The binder, a nanobody, covers a patch of an SMI1/KNR4 family protein from Streptomyces where several strands are bordered by loops and helices. Nonpolar side chains and exposed backbone lie here alongside charged groups, notably arginines. Every structure and effect described below is computed, and none comes from a binding measurement.

Target sequence: MELLRRQELAVDVEFYALWAEDADEADPGESPDPVEEGLLLSADRHLCIGTGGHTHQAAFVTEVWDEEPPQADVGAWEGSADAEWYCRSGEVMLWSYGGPSEPAIELGRSDTWWRVRVQVAGRRRVRELAQQEVPVGVERFLLQFWPA

Starting nanobody: QVQLVESGGGLVQPGGSLRLSCAASGFPIDSIGIYAVGWFRQAPGQGLEAVAAIYNFGGSTYYADSVKGRFTISRDNSKNTLYLQMNSLRAEDTAVYYCAANLYDDTLSPESFDYWGQGTLVTVSS

Co-folded model of the target and the binder:
Amino acid sequence: MELLRRQELAVDVEFYALWAEDADEADPGESPDPVEEGLLLSADRHLCIGTGGHTHQAAFVTEVWDEEPPQADVGAWEGSADAEWYCRSGEVMLWSYGGPSEPAIELGRSDTWWRVRVQVAGRRRVRELAQQEVPVGVERFLLQFWPA
Amino acid sequence: QVQLVESGGGLVQPGGSLRLSCAASGFPIDSIGIYAVGWFRQAPGQGLEAVAAIYNFGGSTYYADSVKGRFTISRDNSKNTLYLQMNSLRAEDTAVYYCAANLYDDTLSPESFDYWGQGTLVTVSS
Repeated sequence: MELLRRQELAVDVEFYALWAEDADEADPGESPDPVEEGLLLSADRHLCIGTGGHTHQAAFVTEVWDEEPPQADVGAWEGSADAEWYCRSGEVMLWSYGGPSEPAIELGRSDTWWRVRVQVAGRRRVRELAQQEVPVGVERFLLQFWPA
Repeated sequence: QVQLVESGGGLVQPGGSLRLSCAASGFPIDSIGIYAVGWFRQAPGQGLEAVAAIYNFGGSTYYADSVKGRFTISRDNSKNTLYLQMNSLRAEDTAVYYCAANLYDDTLSPESFDYWGQGTLVTVSS
């Protein structure tokens, strides 16, 4: 197994939700349904990621692997979820109500079904802080892709 | 199980240099699941003081005002090891130095750090 690509993104969140869209999609339009206390939902070819804070800037690390990545977890993660998701373009935009986050996530293959894993840390803490201020970099996500 | 093991402490004259190492085991020291990794110190009769840290997202660093320009924190992710290069050492740098990891909190307070090494003594003789 081999790590092919890694990116770091600062992602603005509104209304507890982000969604991943193929970069070839036109304006995704309507916001996805909220993922109450959830982490990951795949529906209607959309990938919704639920966050712990209503309005904040989350930290994402994205990784693309040639096969299922190794797991080294020492209790840091507050949640983990897997889904399958199709991407035609090989590029993914993370969206919130305020628009897409730059840069796009590069997958390295077009027309591919992906296994997607998300893991989250700092979710409880961002929920506490968001009641007082706009947190930055407190809720942290690892988002991993490998071919299905 | 997580372990942090410090080494490199010892006796040094004022103006000298030391390099501390912290070997981590049990998970990657650069995991985004960790908020920050860093060094604390405790001088005789004093509380713990954050000396330097690396925030795992983005890789930015923190230095206490008393060590800025003299100390450099770094890490080697392939060796899963955190370092503190200490130059221009002074008598007031004498302390036990601890490596620590903060998994969940957004602060550098000692109470926020979840994993701690055993400490390594640095003595700067006058």

Numbering is sequential along each chain and follows no antibody scheme. In the starting model, CDR1 sets Ile32 against the target's Val61, Trp77, Arg140 and Leu142. CDR2 lays Phe57 across target Glu8, Leu9, Ala10 and Ala59, while CDR3 pairs Asp105 and Asp106 with target Arg125. Each step mutates the current lead and is compared with it.

## Step 1: P28S/D106P

P28S/D106P ranks higher than the starting design and becomes the current lead. In CDR1, Pro28 rests on target Ala72, whereas serine finds no steady partner. In CDR3, Pro106 only grazes target Arg125, giving up the aspartate's salt bridge and its contacts with Leu129 and Val138.

The gains lie elsewhere: binder Tyr35 now meets target Val138 and hydrogen-bonds to its backbone, and binder Leu103 reaches target Gly75. The loops may be settling more favorably, but neither mutation can be credited alone.

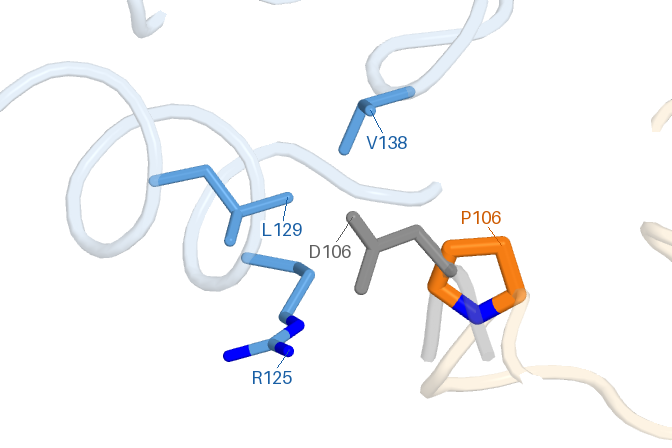
D106P near target Arg125, Leu129 and Val138, with the old side chain gray, the new one orange and the target residues blue. The close-ups each come from a single predicted structure, whose polar contacts are dashed; the text follows the consensus of the predictions, so the two can differ.

## Step 2: Y55F

Y55F is predicted to impair binding and is dropped. Neither ring at this CDR2 position holds a steady target contact, so removing the hydroxyl presumably acts indirectly. The new contacts of binder Tyr35 and Leu103 disappear, while binder Pro106 gains one with target Leu129.

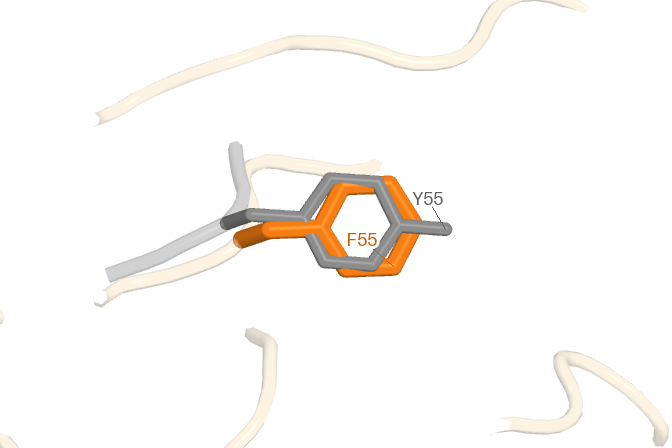
Y55F, with no target residue close enough to be drawn.

## Step 3: I32T/G33R

With I32T/G33R the design ranks far lower, and the binder can no longer be placed reliably. In the current lead, both CDR1 residues hydrogen-bond to target Arg140 through their backbone, and Ile32 occupies the nonpolar patch around target Val61 and Trp77. Threonine offers less hydrophobic surface, and arginine brings bulk and positive charge near Arg140. Either could be responsible.

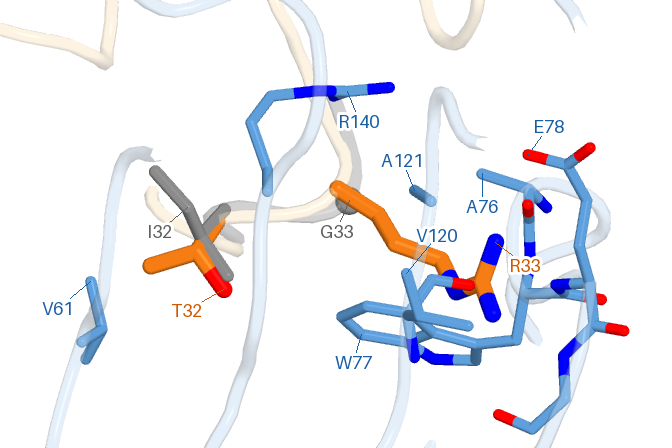
I32T/G33R laid onto the earlier design's pose, with target residues including Val61, Trp77 and Arg140.

## Step 4: I32L/G33Y

Predicted affinity decreases sharply with I32L/G33Y, and the model is too uncertain to yield new contacts. Leucine keeps the hydrophobicity of Ile32 but branches differently, while tyrosine puts a large ring where there was no side chain. Crowding near target Arg140 is plausible, though the two effects cannot be separated.

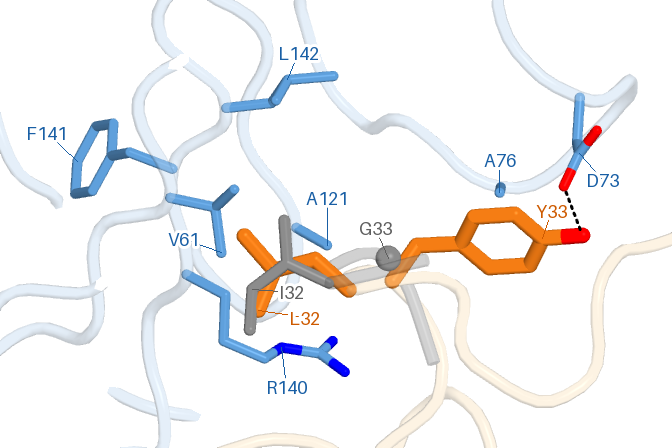
I32L/G33Y among target residues including Val61, Ala76, Arg140 and Leu142.

## Step 5: Y104D

Y104D leaves the ranking essentially unchanged, so the current lead stays. Tyr104 in CDR3 hydrogen-bonds to the backbone of target Gly75 and leans on Ala76. Aspartate instead lies against target Arg125, close to the like charge of Glu78.

Binder Ser28 and Ser31 gain hydrogen bonds to target Asp73, which may compensate. The Tyr35 and Leu103 contacts lost in step 2 vanish here too, so their loss does not by itself dictate a lower rank.

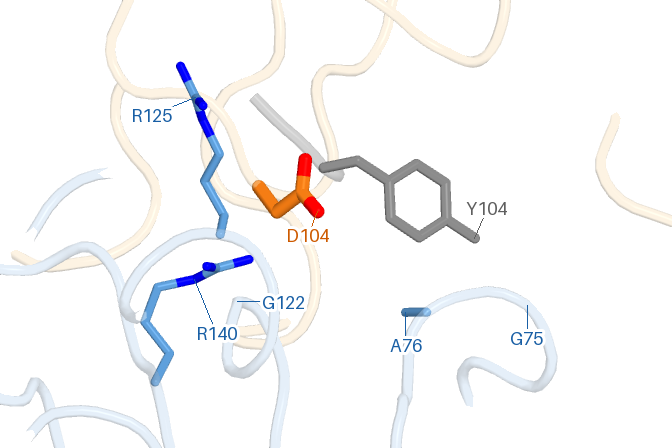
Y104D with target Gly75, Ala76, Gly122, Arg125 and Arg140.

## Step 6: F57L/P106Y

The modelled interface deteriorates severely under F57L/P106Y, leaving no trustworthy binding mode. Leucine probably cannot cover the target's Glu8 to Ala10 strand as the flat ring of Phe57 does. Tyrosine also replaces a rigid proline at the edge of target Arg125 and might reshape CDR3.

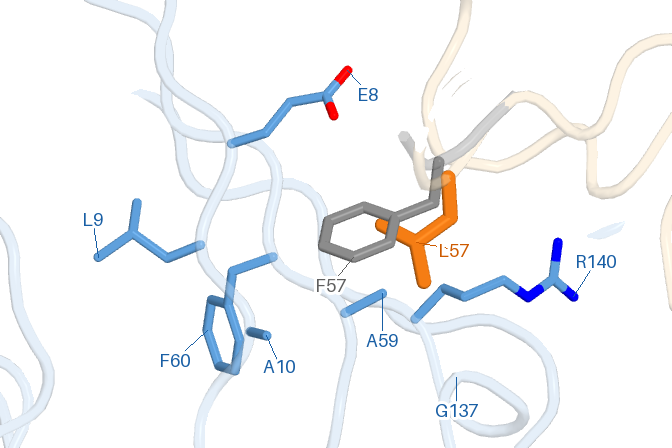
F57L laid onto the earlier design's pose, with target residues including Glu8, Leu9, Ala10 and Ala59.

## Step 7: G33D/D105E

G33D/D105E ranks far below the current lead, with the binder's position unresolved. Glutamate retains the charge that Asp105 uses to pair with target Arg125, so suspicion falls more on Asp33. Although target Arg140 is near, a carboxylate may be hard to fit and solvate where the binder's backbone approaches so closely.

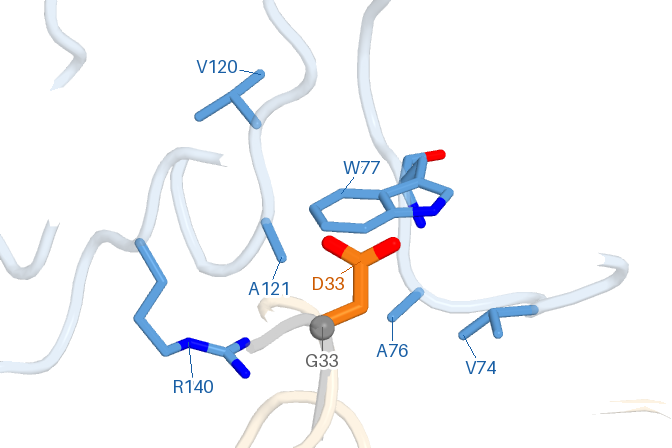
G33D laid onto the earlier design's pose, with target residues including Ala76, Trp77 and Arg140.

## Step 8: F57Y/L103N

F57Y/L103N is predicted to impair binding greatly, and no dependable complex emerges. Tyrosine adds a hydroxyl to the ring lying on the target's strands. Asparagine puts a polar amide where Leu103 contacts target Gly75 and Ala76. Either might bury a polar group without a partner.

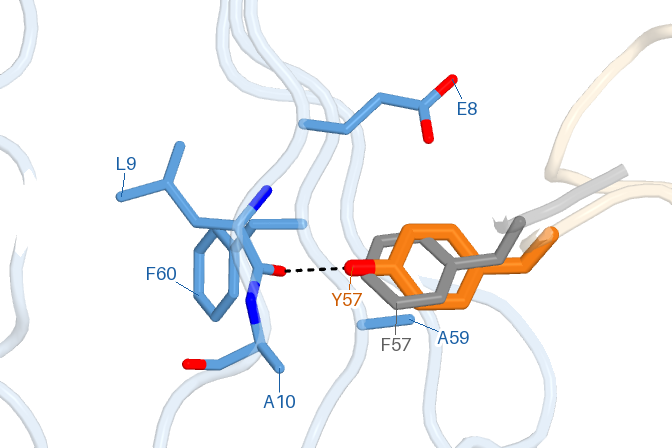
F57Y with target Glu8, Leu9, Ala10, Ala59 and Phe60.

## Step 9: G26P/I32D

After G26P/I32D, predicted affinity decreases steeply and the binder's placement is uncertain. Gly26 only brushes target Asp73, though proline could distort the start of CDR1. The likelier cost is exchanging Ile32 for a charged residue facing target Val61, Trp77 and Leu142.

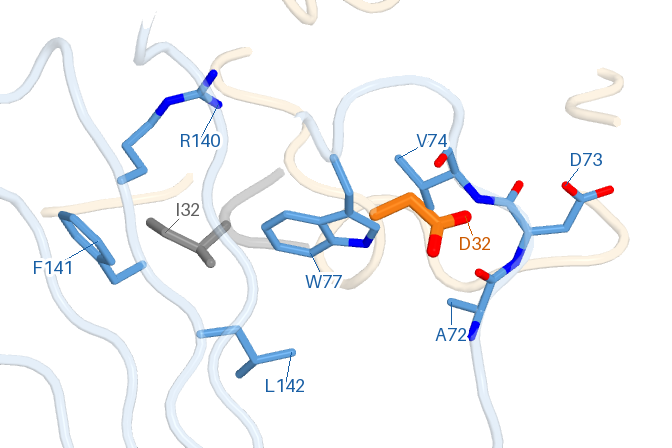
I32D laid onto the earlier design's pose, with target residues including Trp77, Arg140 and Leu142.

## Step 10: G58Y/L103H

The G58Y/L103H variant ranks much lower and has no well-defined orientation on the target. In the current lead, backbone hydrogen bonds link Gly58 to target Glu8 and Leu103 to target Arg140. A bulky tyrosine may disturb the CDR2 loop, and histidine may fit poorly against target Ala76.

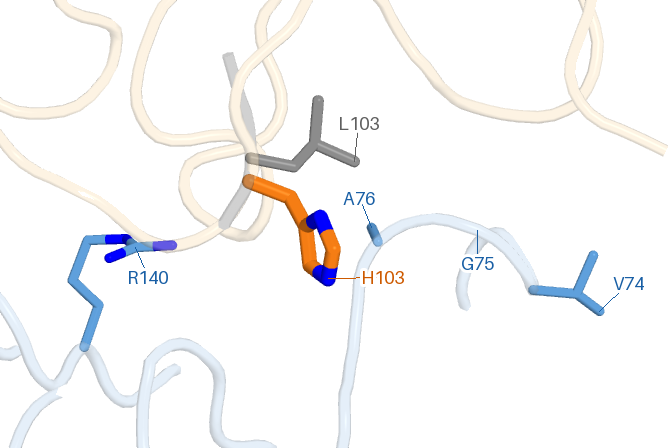
L103H with target Val74, Gly75, Ala76 and Arg140.

## Step 11: S31N

S31N ranks lower and is not kept. Ser31 in CDR1 sits at the fringe of target Val74 and Trp77, whereas asparagine hydrogen-bonds to the Val74 backbone. The contacts do not explain the decline, and they show that an added hydrogen bond need not be a net gain.

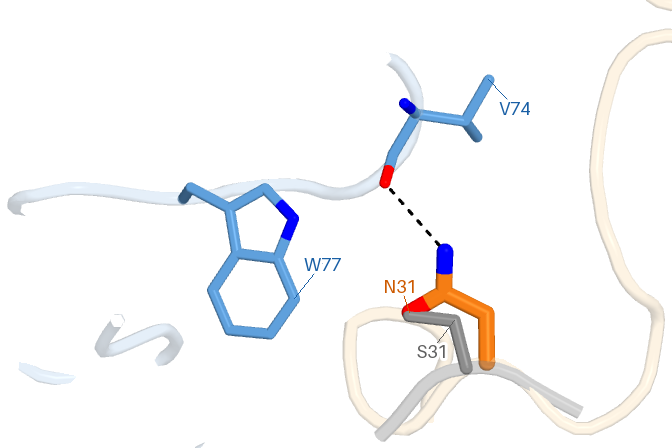
S31N beside target Val74 and Trp77.

## Step 12: I34Y

The modelled interface improves with I34Y, which joins P28S/D106P in the current lead. Ile34 in CDR1 hardly reaches target Arg140, but the longer tyrosine rests on target Ala76. Binder Ser28 and Ser31 gain hydrogen bonds to target Asp73, and binder Tyr35 gains one to Arg140, although Leu103 leaves target Gly75. The ring seems both to add contact surface and to help seat the rest of CDR1.

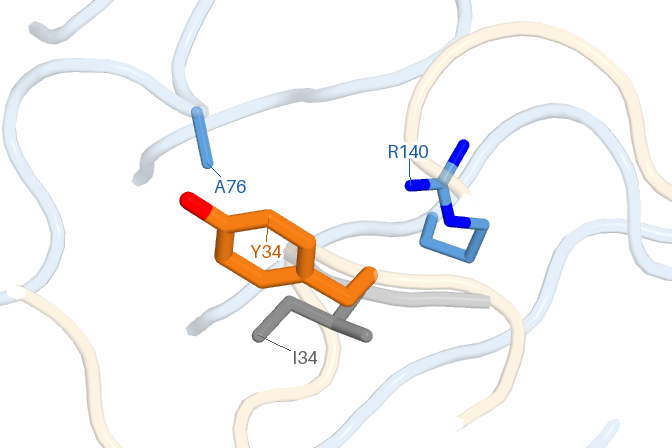
I34Y with target Ala76 and Arg140.

## Step 13: S28T/D105E

S28T/D105E ranks about level with the current lead and is not carried forward. Thr28 keeps the backbone hydrogen bond to target Asp73 and adds a side-chain bond, while Glu105 preserves the salt bridge with target Arg125. Binder Pro106 gains contact with Arg125 and Val138, but Tyr35 loses its hold on Val138 and its hydrogen bond to Arg140. These changes may cancel out. Tolerance of Glu105 here strengthens the case against Asp33 in step 7.

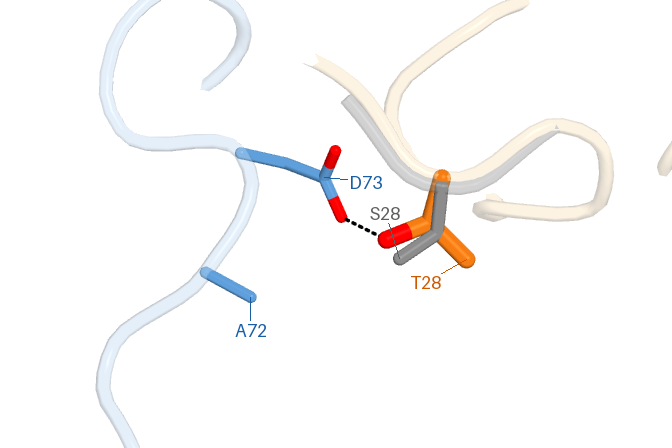
S28T beside target Ala72 and Asp73.

## Step 14: D105Q

Predicted affinity decreases with D105Q, so Asp105 stays. Glutamine still touches target Arg125 and hydrogen-bonds to it, but cannot form a salt bridge. Binder Tyr35 and Pro106 change contacts just as in step 13, where the rank held, which points to the missing charge as the cost.

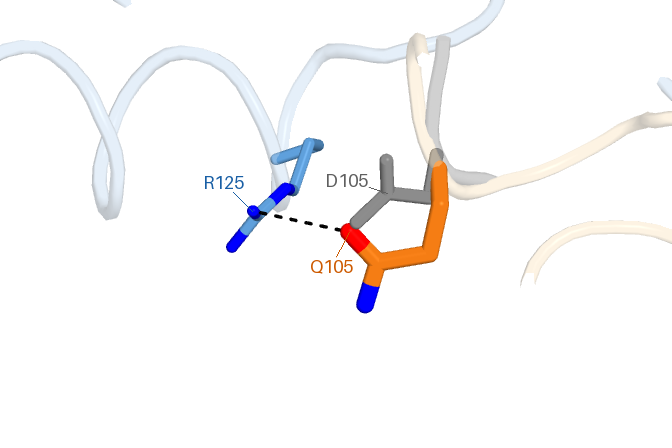
D105Q with target Arg125.

## Step 15: G33A/T107S

G33A/T107S is predicted to improve binding and becomes the current lead. Ala33 keeps the backbone hydrogen bond to target Arg140, and its methyl group now meets Trp77. It may fill a space too small for the larger residues tried there. Neither threonine nor serine at binder position 107 contacts the target steadily, so alanine is the more evident explanation, though it is not tested alone.

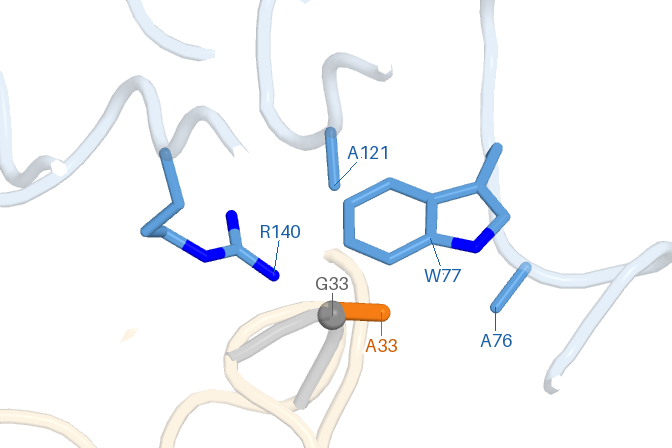
G33A with target Ala76, Trp77, Ala121 and Arg140.

## Step 16: I32V/Y35D

With I32V/Y35D the modelled interface deteriorates sharply, and the current lead stands. Val32 retains the isoleucine's contacts with target Val61 and Arg140 but loses Trp77. Asp35 only skims target Gly137 and Arg140, whereas tyrosine lies against Val138 and Arg140 and hydrogen-bonds to both. New contacts from binder Tyr34 to target Asp73 and from Phe57 to Val61 evidently do not make up for the shorter side chains.

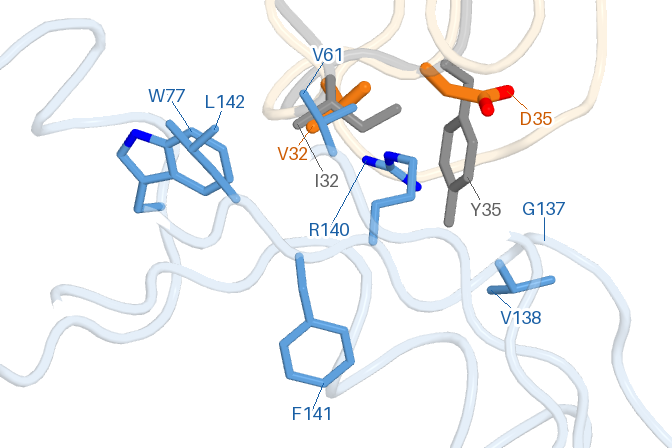
I32V/Y35D with target residues including Val61, Trp77, Val138 and Arg140.

## What this target wants

The best design is that of step 15. It carries P28S/G33A/I34Y/D106P/T107S, ranks far higher than the start and has a confidently predicted interface.

Final nanobody: QVQLVESGGGLVQPGGSLRLSCAASGFSIDSIAYYAVGWFRQAPGQGLEAVAAIYNFGGSTYYADSVKGRFTISRDNSKNTLYLQMNSLRAEDTAVYYCAANLYDPSLSPESFDYWGQGTLVTVSS

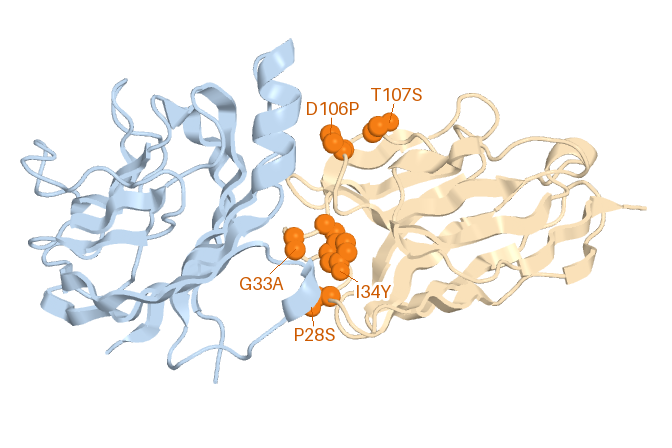
The whole final complex, with the target pale blue, the binder pale orange and the side chains that differ from the start as orange spheres.

The predictions favor a binder organized around target Arg140, which hydrogen-bonds to the backbone of binder residues 32, 33 and 103. In CDR1 they favor isoleucine at 32 against target Val61 and Trp77, a small alanine at 33 against Trp77, and tyrosines at 34 and 35 against Ala76 and Val138, respectively. Serines at 28 and 31 link the loop to target Asp73.

In the other loops, the favored design keeps Phe57 and Gly58 on the target's Glu8 strand, Leu103 against target Ala76, and an acidic residue at 105 for target Arg125. Binder position 106 need not be acidic, and 104 tolerates aspartate.

The single mutations to avoid are S31N, Y55F and D105Q. The largest predicted losses come with bulk or charge at 33, or replacement of Ile32, Tyr35, Phe57, Gly58 or Leu103. All of these were tested in pairs, so the share due to each mutation remains an inference.